# A nanobody against a Paenibacillus variant SH3 domain-containing protein

The target was a variant SH3 domain-containing protein from Paenibacillus, or possibly one domain of it: MNDYIVIKKHRSNYPNPLTLIKGQSVIMGEKYEGPEYWENWIFCTTQSEGNQKISGWVPMQLLDTKGTEAIVIEDYTARELNVDEGDQLVGHRELNGWRWCTHRMNSEEGWVPAGNLQLADEYFL

The starting binder was a nanobody (VHH): QLQLVESGGGLVQAGGSMRLSCAASRNIEYTSVGWHRQAPGKQRELVAKIFYDDTDYADSVKGRFTISRDNTKNTVYLQMNSLKVEDTAVYYCAASVPGPRGYYWGQGTQVTVSS

Computed backbone of the complex, before any changes:
């Protein structure tokens, strides 16, 4: 993990981010078909008690797929981090162009577009 | 690629109502769409966001603004009620898709609230 500086602000795209637990079953929908080649994302929906369903895009690397269903192979949330230019983050794993980060000021965690970040050592040169 | 066109802006008296539209050039059913605004001399700020059935609002507009979507028309709406002079801004719609740098912006539409 490395220190990053935010070079372009980001605001979360999802008001109610999908959250999944390892071993959970999900219903898979469609793959993303946009021209940006995001083939490693698939739309998933939870089954909920009491008729609440949560949907969101999931990296396919986190799923063990069987037909139209999949088993989640590690905990996942689609939560994104709200960040402003100049914010300092601890960067962790990158998946499909997004980096899981921890905000140094408030310890909140979430995905940030990797292109919105610069390694702190490079930024302060 | 994806084009967004805002419409519905103009001049309105404080306390009045206005509805903005954001027409997309292709299907945005699974796309997060937001309204942002930029007042003179200020930074662009998020106002409202919709993804599927989920919505979120900036505190300054909660209870006054409603975001909604008509997927058959590929259009997202912002209903603005109880308008205040501080709501004066250029309003932009933006769409995000999964993956890196997937943000598309419209040209903006001016909303001017007179006292």
């Amino acid at each position: 993990m490395n220190d990053y500086i935010v070079i372009k602000k980001h605001r979360s795209n999802y008001p109610n981010p999908l959250t999944l637990i390892k071993g959970q079953s999900v219903i898979m929908g469609e793959k993303y078909e946009g021209p940006e080649y995001w083939e490693n994302w698939i739309f998933c929906t939870t089954q909920s008690e009491g008729n609440q369903k949560i949907s969101g895009w999931v990296p396919m690397q986190l799923l063990d797929t069987k037909g139209t269903e999949a088993i989640v192979i590690e905990d996942y949330t689609a939560r994104e981090l709200n960040v402003d230019e100049g914010d300092q983050l601890v960067g962790h794993r990158e998946l499909n162009g997004w980096r899981w980060c921890t905000h140094r000021m408030n310890s909140e965690e979430g995905w940030v577009p990797a292109g919105n970040l610069q390694l702190a050592d490079e930024y302060f040169l | 690629q994806l084009q967004l066109v805002e419409s519905g802006g103009g001049l309105v008296q404080a306390g009045g109502s206005m509805r903005l539209s954001c027409a997309a050039s292709r299907n945005i059913e699974y796309t997060s769409v937001g309204w942002h605004r930029q007042a003179p001399g200020k930074q662009r700020e998020l106002v409202a966001k919709i993804f599927y059935d989920d919505t979120d609002y900036a505190d300054s507009v909660k209870g006054r603004f409603t975001i909604s979507r008509d997927n058959t028309k590929n259009t997202v709406y912002l209903q603005m009620n109880s308008l205040k002079v501080e709501d004066t801004a250029v309003y932009y719609c933006a769409a995000s898709v999964p993956g890196p740098r997937g943000y598309y912006w419209g040209q903006g539409t001016q909303v001017t609230v007179s006292s």

Residues are numbered sequentially along each chain, not by an antibody scheme. All structures and changes in binding were predicted, and none was measured.

The site combined aromatic strand residues of the target (W41, F43, W57, W98) with its loops at K9 to N16 and Y32 to W38. Each variant was made from the best design so far, the incumbent, and compared with it.

## The CDR loops at the target's strands and rim

D54T, in CDR2, came out behind in the prediction. Binder D54 had rested against target P15 and N16, and the variant could not be placed reliably. A branched side chain may have fitted poorly beside that loop.

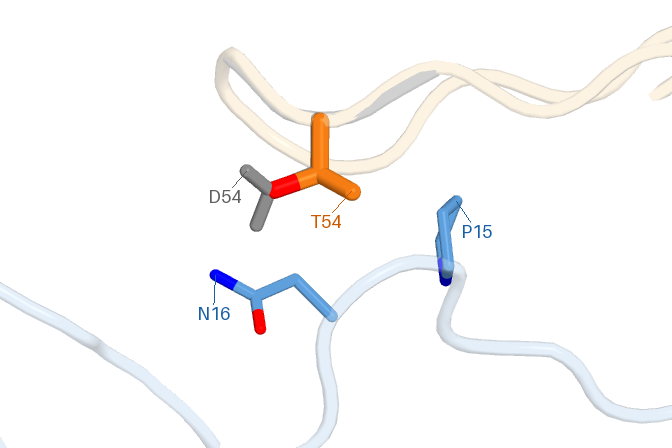
D54T overlaid on the earlier pose near target P15 and N16, with the old side chain gray, the new one orange and target residues blue. Here and below, any dashes link polar atoms that lie close in one sampled model; the text goes by what most predictions agree on, which may be fewer bonds.

P98F, in CDR3, reduced predicted binding. The binder's proline had nestled among target Y32, W41 and W57. Phenylalanine gave no dependable pose, perhaps because it added bulk and released proline's restraint on the backbone.

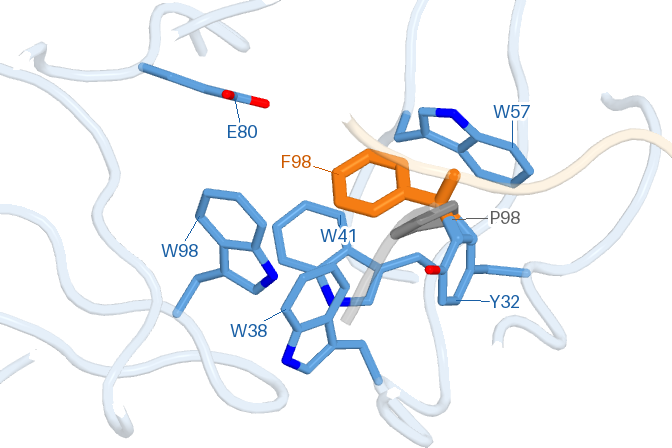
P98F among target Y32, W38, W41, W57 and W98.

R26V, in CDR1, was disfavored by the calculation. Binder R26 had only grazed target Y32 and P35, and the variant's placement was uncertain. Such slight contacts did not explain the loss.

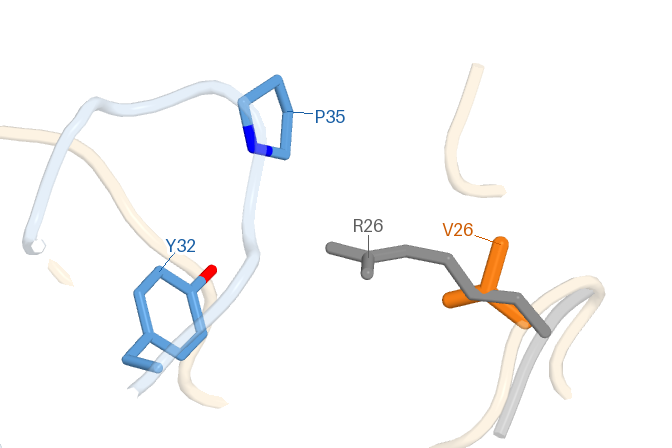
R26V overlaid on the earlier pose near target Y32 and P35.

D54A left predicted binding essentially unchanged, and the incumbent stayed. No reliable pose showed whether alanine still met target P15 and N16. The result suggested that the binder's carboxylate was dispensable and that threonine's drawback had been its shape.

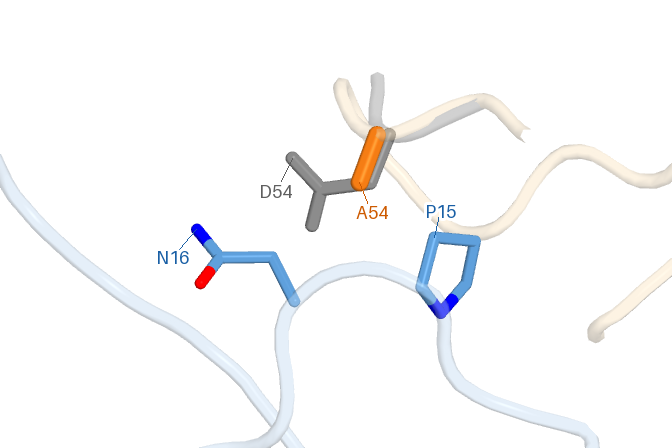
D54A beside target P15 and N16.

With P98W, predicted binding was reduced. The largest side chain replaced the compact ring that had touched target Y32, W41 and W57, and the complex became uncertain. As with phenylalanine, crowding was a plausible cause.

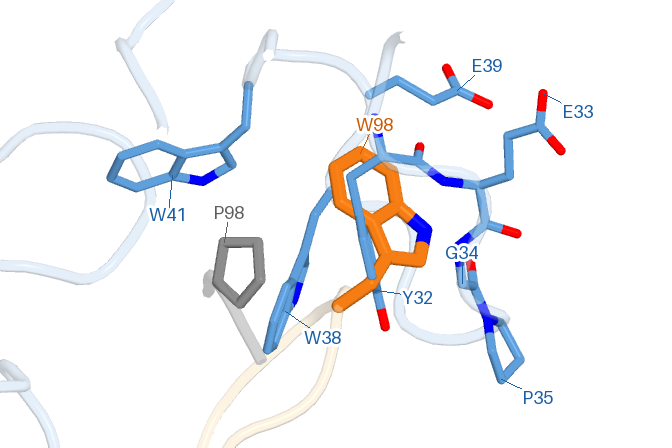
P98W overlaid on the earlier pose near target Y32, W38 and W41.

F51V, in CDR2, fell behind in the prediction. Binder F51 had lain against target Y14, F43 and G56. Valine, which yielded no trustworthy pose, was probably too short to cover this patch.

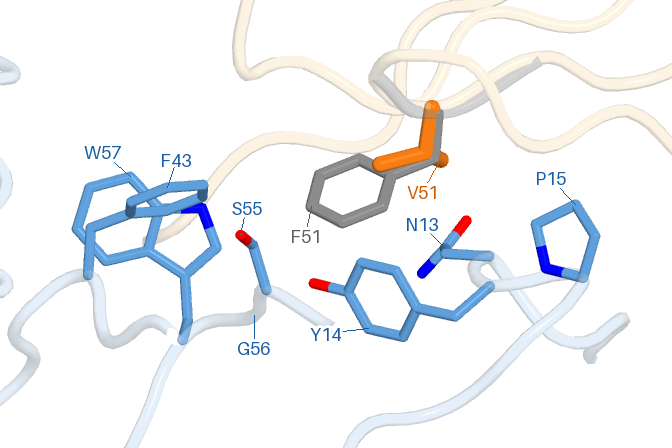
F51V overlaid on the earlier pose near target Y14, F43 and G56.

S32Y in CDR1 and P98Y in CDR3 were together disfavored by the calculation. Binder S32 had hydrogen-bonded to the backbone of target N13, while binder P98 had occupied the aromatic cluster. Either tyrosine might have been too large, but the pose was unresolved and their effects could not be separated.

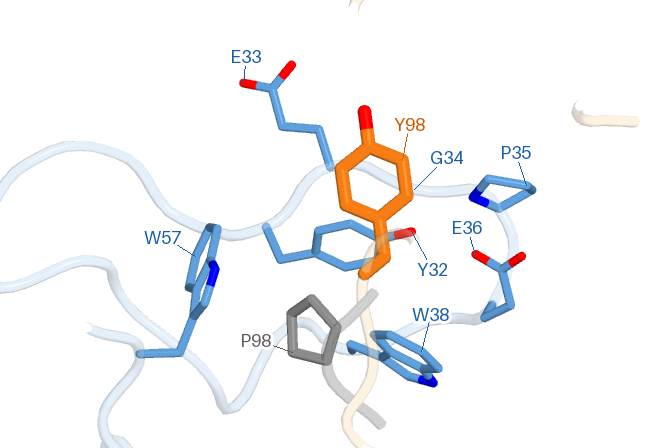
P98Y overlaid on the earlier pose near target Y32, W38 and W57.

F51I reduced predicted binding. Isoleucine was still hydrophobic, yet gave no reliable arrangement against target Y14, F43 and G56. The patch seemed to need the flat face of a ring.

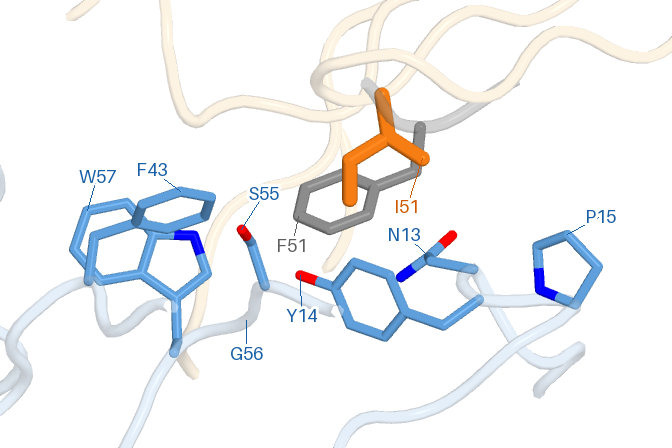
F51I beside target Y14, F43, G56 and W57.

## CDR3 and CDR2 along the aromatic surface

P100M, in CDR3, came out ahead in the prediction and became the incumbent. Binder P100 had touched target W38, whereas methionine found no consistent partner. Elsewhere, binder Y52 gained contact with target S55, and binder S96 lost its packing against target N13. These shifts did not clearly explain the gain, which may have reflected a freer CDR3 backbone.

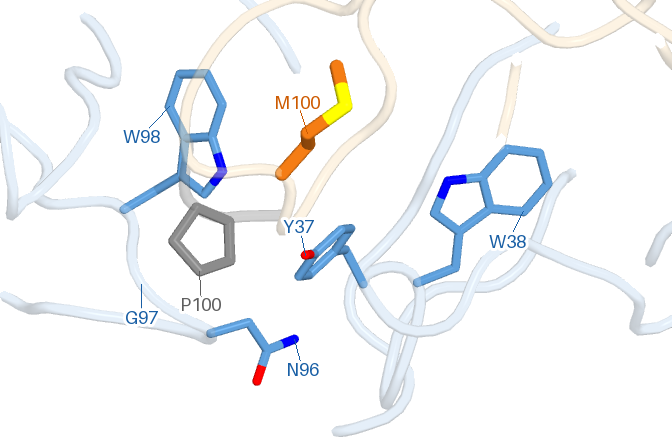
P100M near target Y37, W38 and W98.

F51Y greatly reduced predicted binding. In the incumbent, binder F51 lay against target Y14, G56 and W57, but the variant could not be positioned with confidence. Tyrosine adds only a hydroxyl, so this spot probably lacked either room or a hydrogen-bond partner for it.

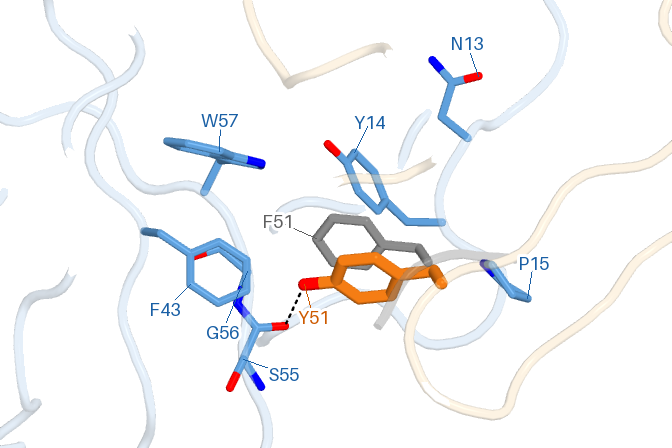
F51Y beside target Y14, G56 and W57.

Y52L in CDR2, combined with R101T in CDR3, was strongly favored by the calculation, and both were carried forward. Leucine preserved the tyrosine's contacts with target F43 and S55. Binder R101 had lacked a steady partner, whereas threonine settled against target W98 and P113. That new packing was a plausible contributor, although neither mutation was tested alone.

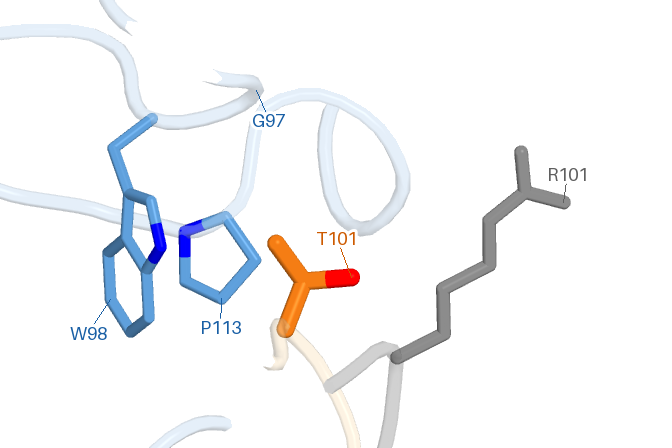
R101T beside target G97, W98 and P113.

P98A came out far behind in the prediction. Binder P98 had been seated against target W41 and W57. With alanine the nanobody adopted a different pose, in which that residue touched target L62 and Y76 and made backbone hydrogen bonds to target D75 and R93. Since both smaller and larger replacements had lost ground, proline's particular shape and rigidity appeared to matter.

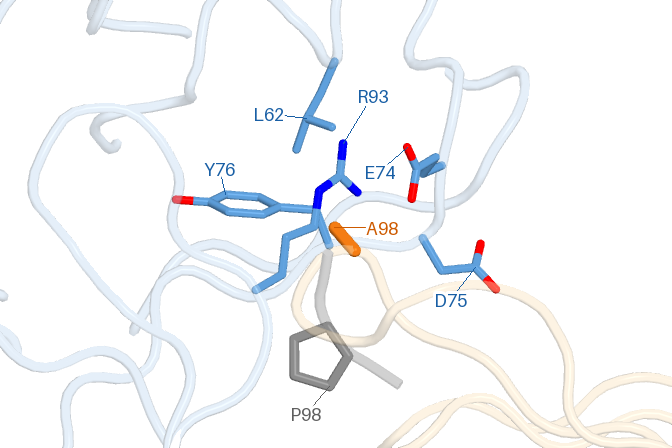
P98A near target L62, D75, Y76 and R93, with the old binder overlaid on the new pose.

The reversion M100P sharply reduced predicted binding. Binder M100 had merely brushed target W98, yet restoring proline left the pose uncertain. This supported the inference that position 100 acted mainly through the conformation of the loop.

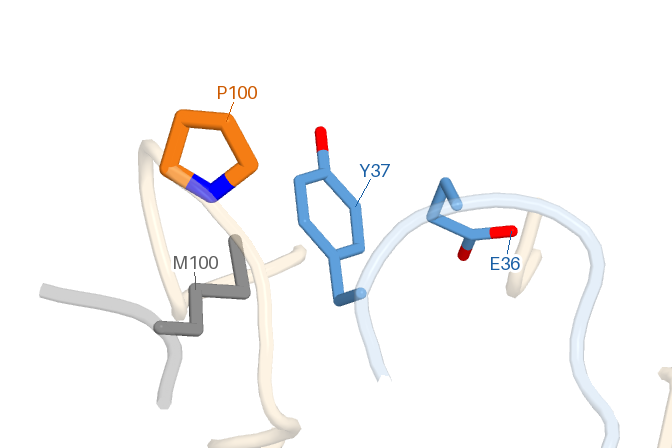
M100P overlaid on the earlier pose near target E36 and Y37.

## CDR1 and the target's N13 loop

T31Y, in CDR1, greatly improved predicted binding and joined the incumbent. Threonine had made no lasting contact, whereas tyrosine reached target Y32 and hydrogen-bonded to target E36. A ring tipped with a hydroxyl seemed well matched to these aromatic and acidic neighbors. The backbone of binder P98 also gained a hydrogen bond to target W98, while binder S96 lost its bond to target N13 and binder T101 lost touch with target P113.

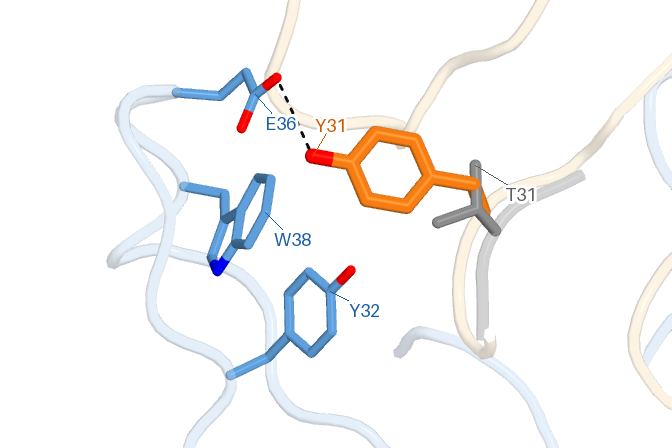
T31Y beside target Y32, E36 and W38.

S96R, in CDR3, was strongly disfavored by the calculation. Serine had only skimmed target N13, while arginine formed a salt bridge with target E80 and leaned on target W98. Binder S32 and K49 also gained packing along the target's N13 loop. However, binder S32 and Y103 lost their hydrogen bonds to target N13, and binder L46 parted from target R11. The new contacts apparently could not repay this disturbance.

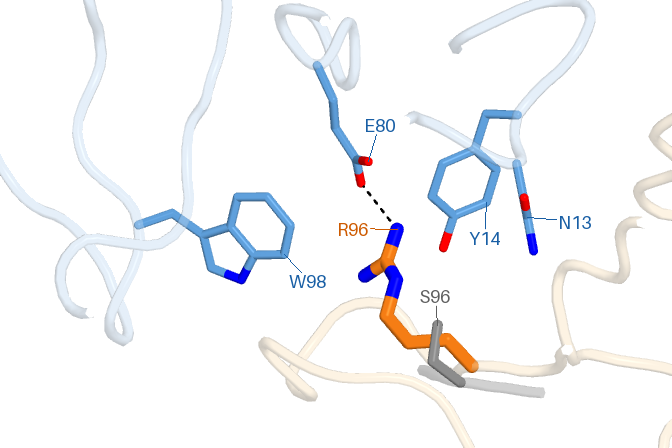
S96R among target N13, Y14, E80 and W98.

Y30G and S32T, both in CDR1, together came out far behind in the prediction. Binder Y30 had lain against target F43 and W57, with a backbone hydrogen bond to the latter, and binder S32 had bonded to the backbone of target N13. No dependable pose remained. This variant alone could not distinguish the missing ring from the added methyl group.

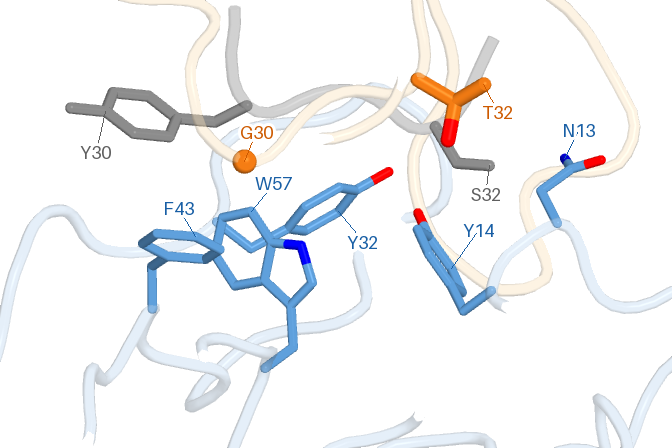
Y30G and S32T near target N13, F43 and W57.

With Y30K, predicted binding was about unchanged, so the incumbent kept its tyrosine. Lysine preserved the contacts with target F43 and W57, including the backbone hydrogen bond, and added a salt bridge to target E30. Its long aliphatic stem probably stood in for the ring.

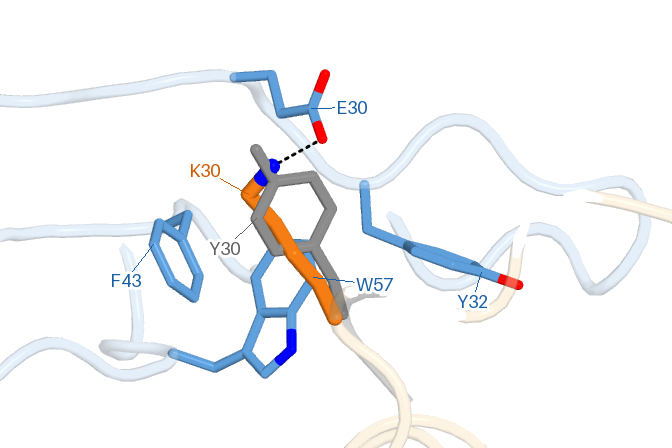
Y30K beside target E30, F43 and W57.

Y30G alone greatly reduced predicted binding. Glycine offered no side chain to target F43 and W57, and the binder's placement became uncertain. Lost packing or a looser backbone could have been responsible. This mutation was enough to account for the double variant's decline, leaving the effect of S32T unknown.

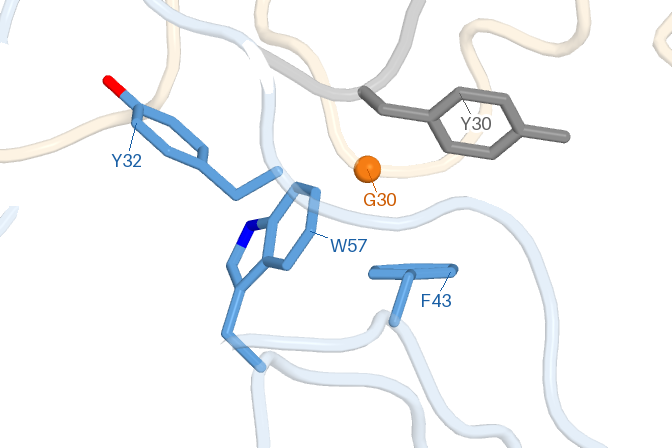
Y30G near target Y32, F43 and W57.

## The interface as a whole

The best design carried T31Y, Y52L, P100M and R101T. It came out far ahead of the start in the prediction, with a confidently modelled interface.

Its sequence was: QLQLVESGGGLVQAGGSMRLSCAASRNIEYYSVGWHRQAPGKQRELVAKIFLDDTDYADSVKGRFTISRDNTKNTVYLQMNSLKVEDTAVYYCAASVPGMTGYYWGQGTQVTVSS

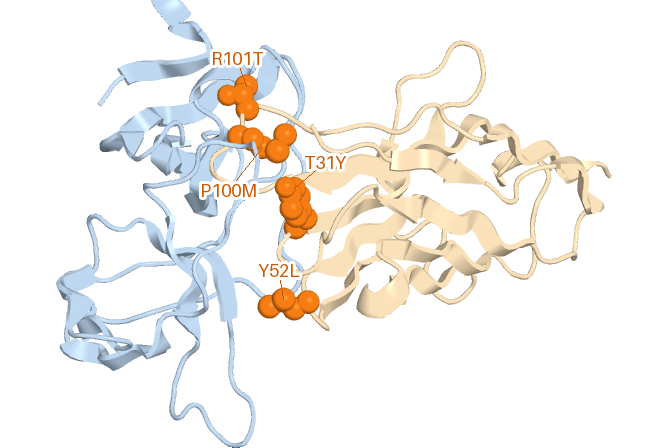
The whole final complex, with the target pale blue, the binder pale orange and the side chains that differ from the start as orange spheres.

The predictions favored a binder that fitted the target's aromatic surface closely: phenylalanine at position 51 against target Y14, G56 and W57, and proline at 98 against target W41 and W57. Binder position 30 needed a substantial side chain, tyrosine or lysine, over target F43 and W57, while tyrosine at 31 engaged target Y32 and E36. Binder L52 and T101 were favored as a pair, and methionine was preferred to proline at 100. On the polar side, binder S32 and Y103 hydrogen-bonded to target N13, an arrangement that serine at binder position 96 left intact.

The calculation disfavored aromatic residues or alanine at binder position 98, branched aliphatic residues or tyrosine at 51, glycine at 30 and valine at 26. Position 54 tolerated alanine but not threonine. Arginine at 96 was also disfavored despite its salt bridge, suggesting that the hydrogen bonds to target N13 were worth preserving.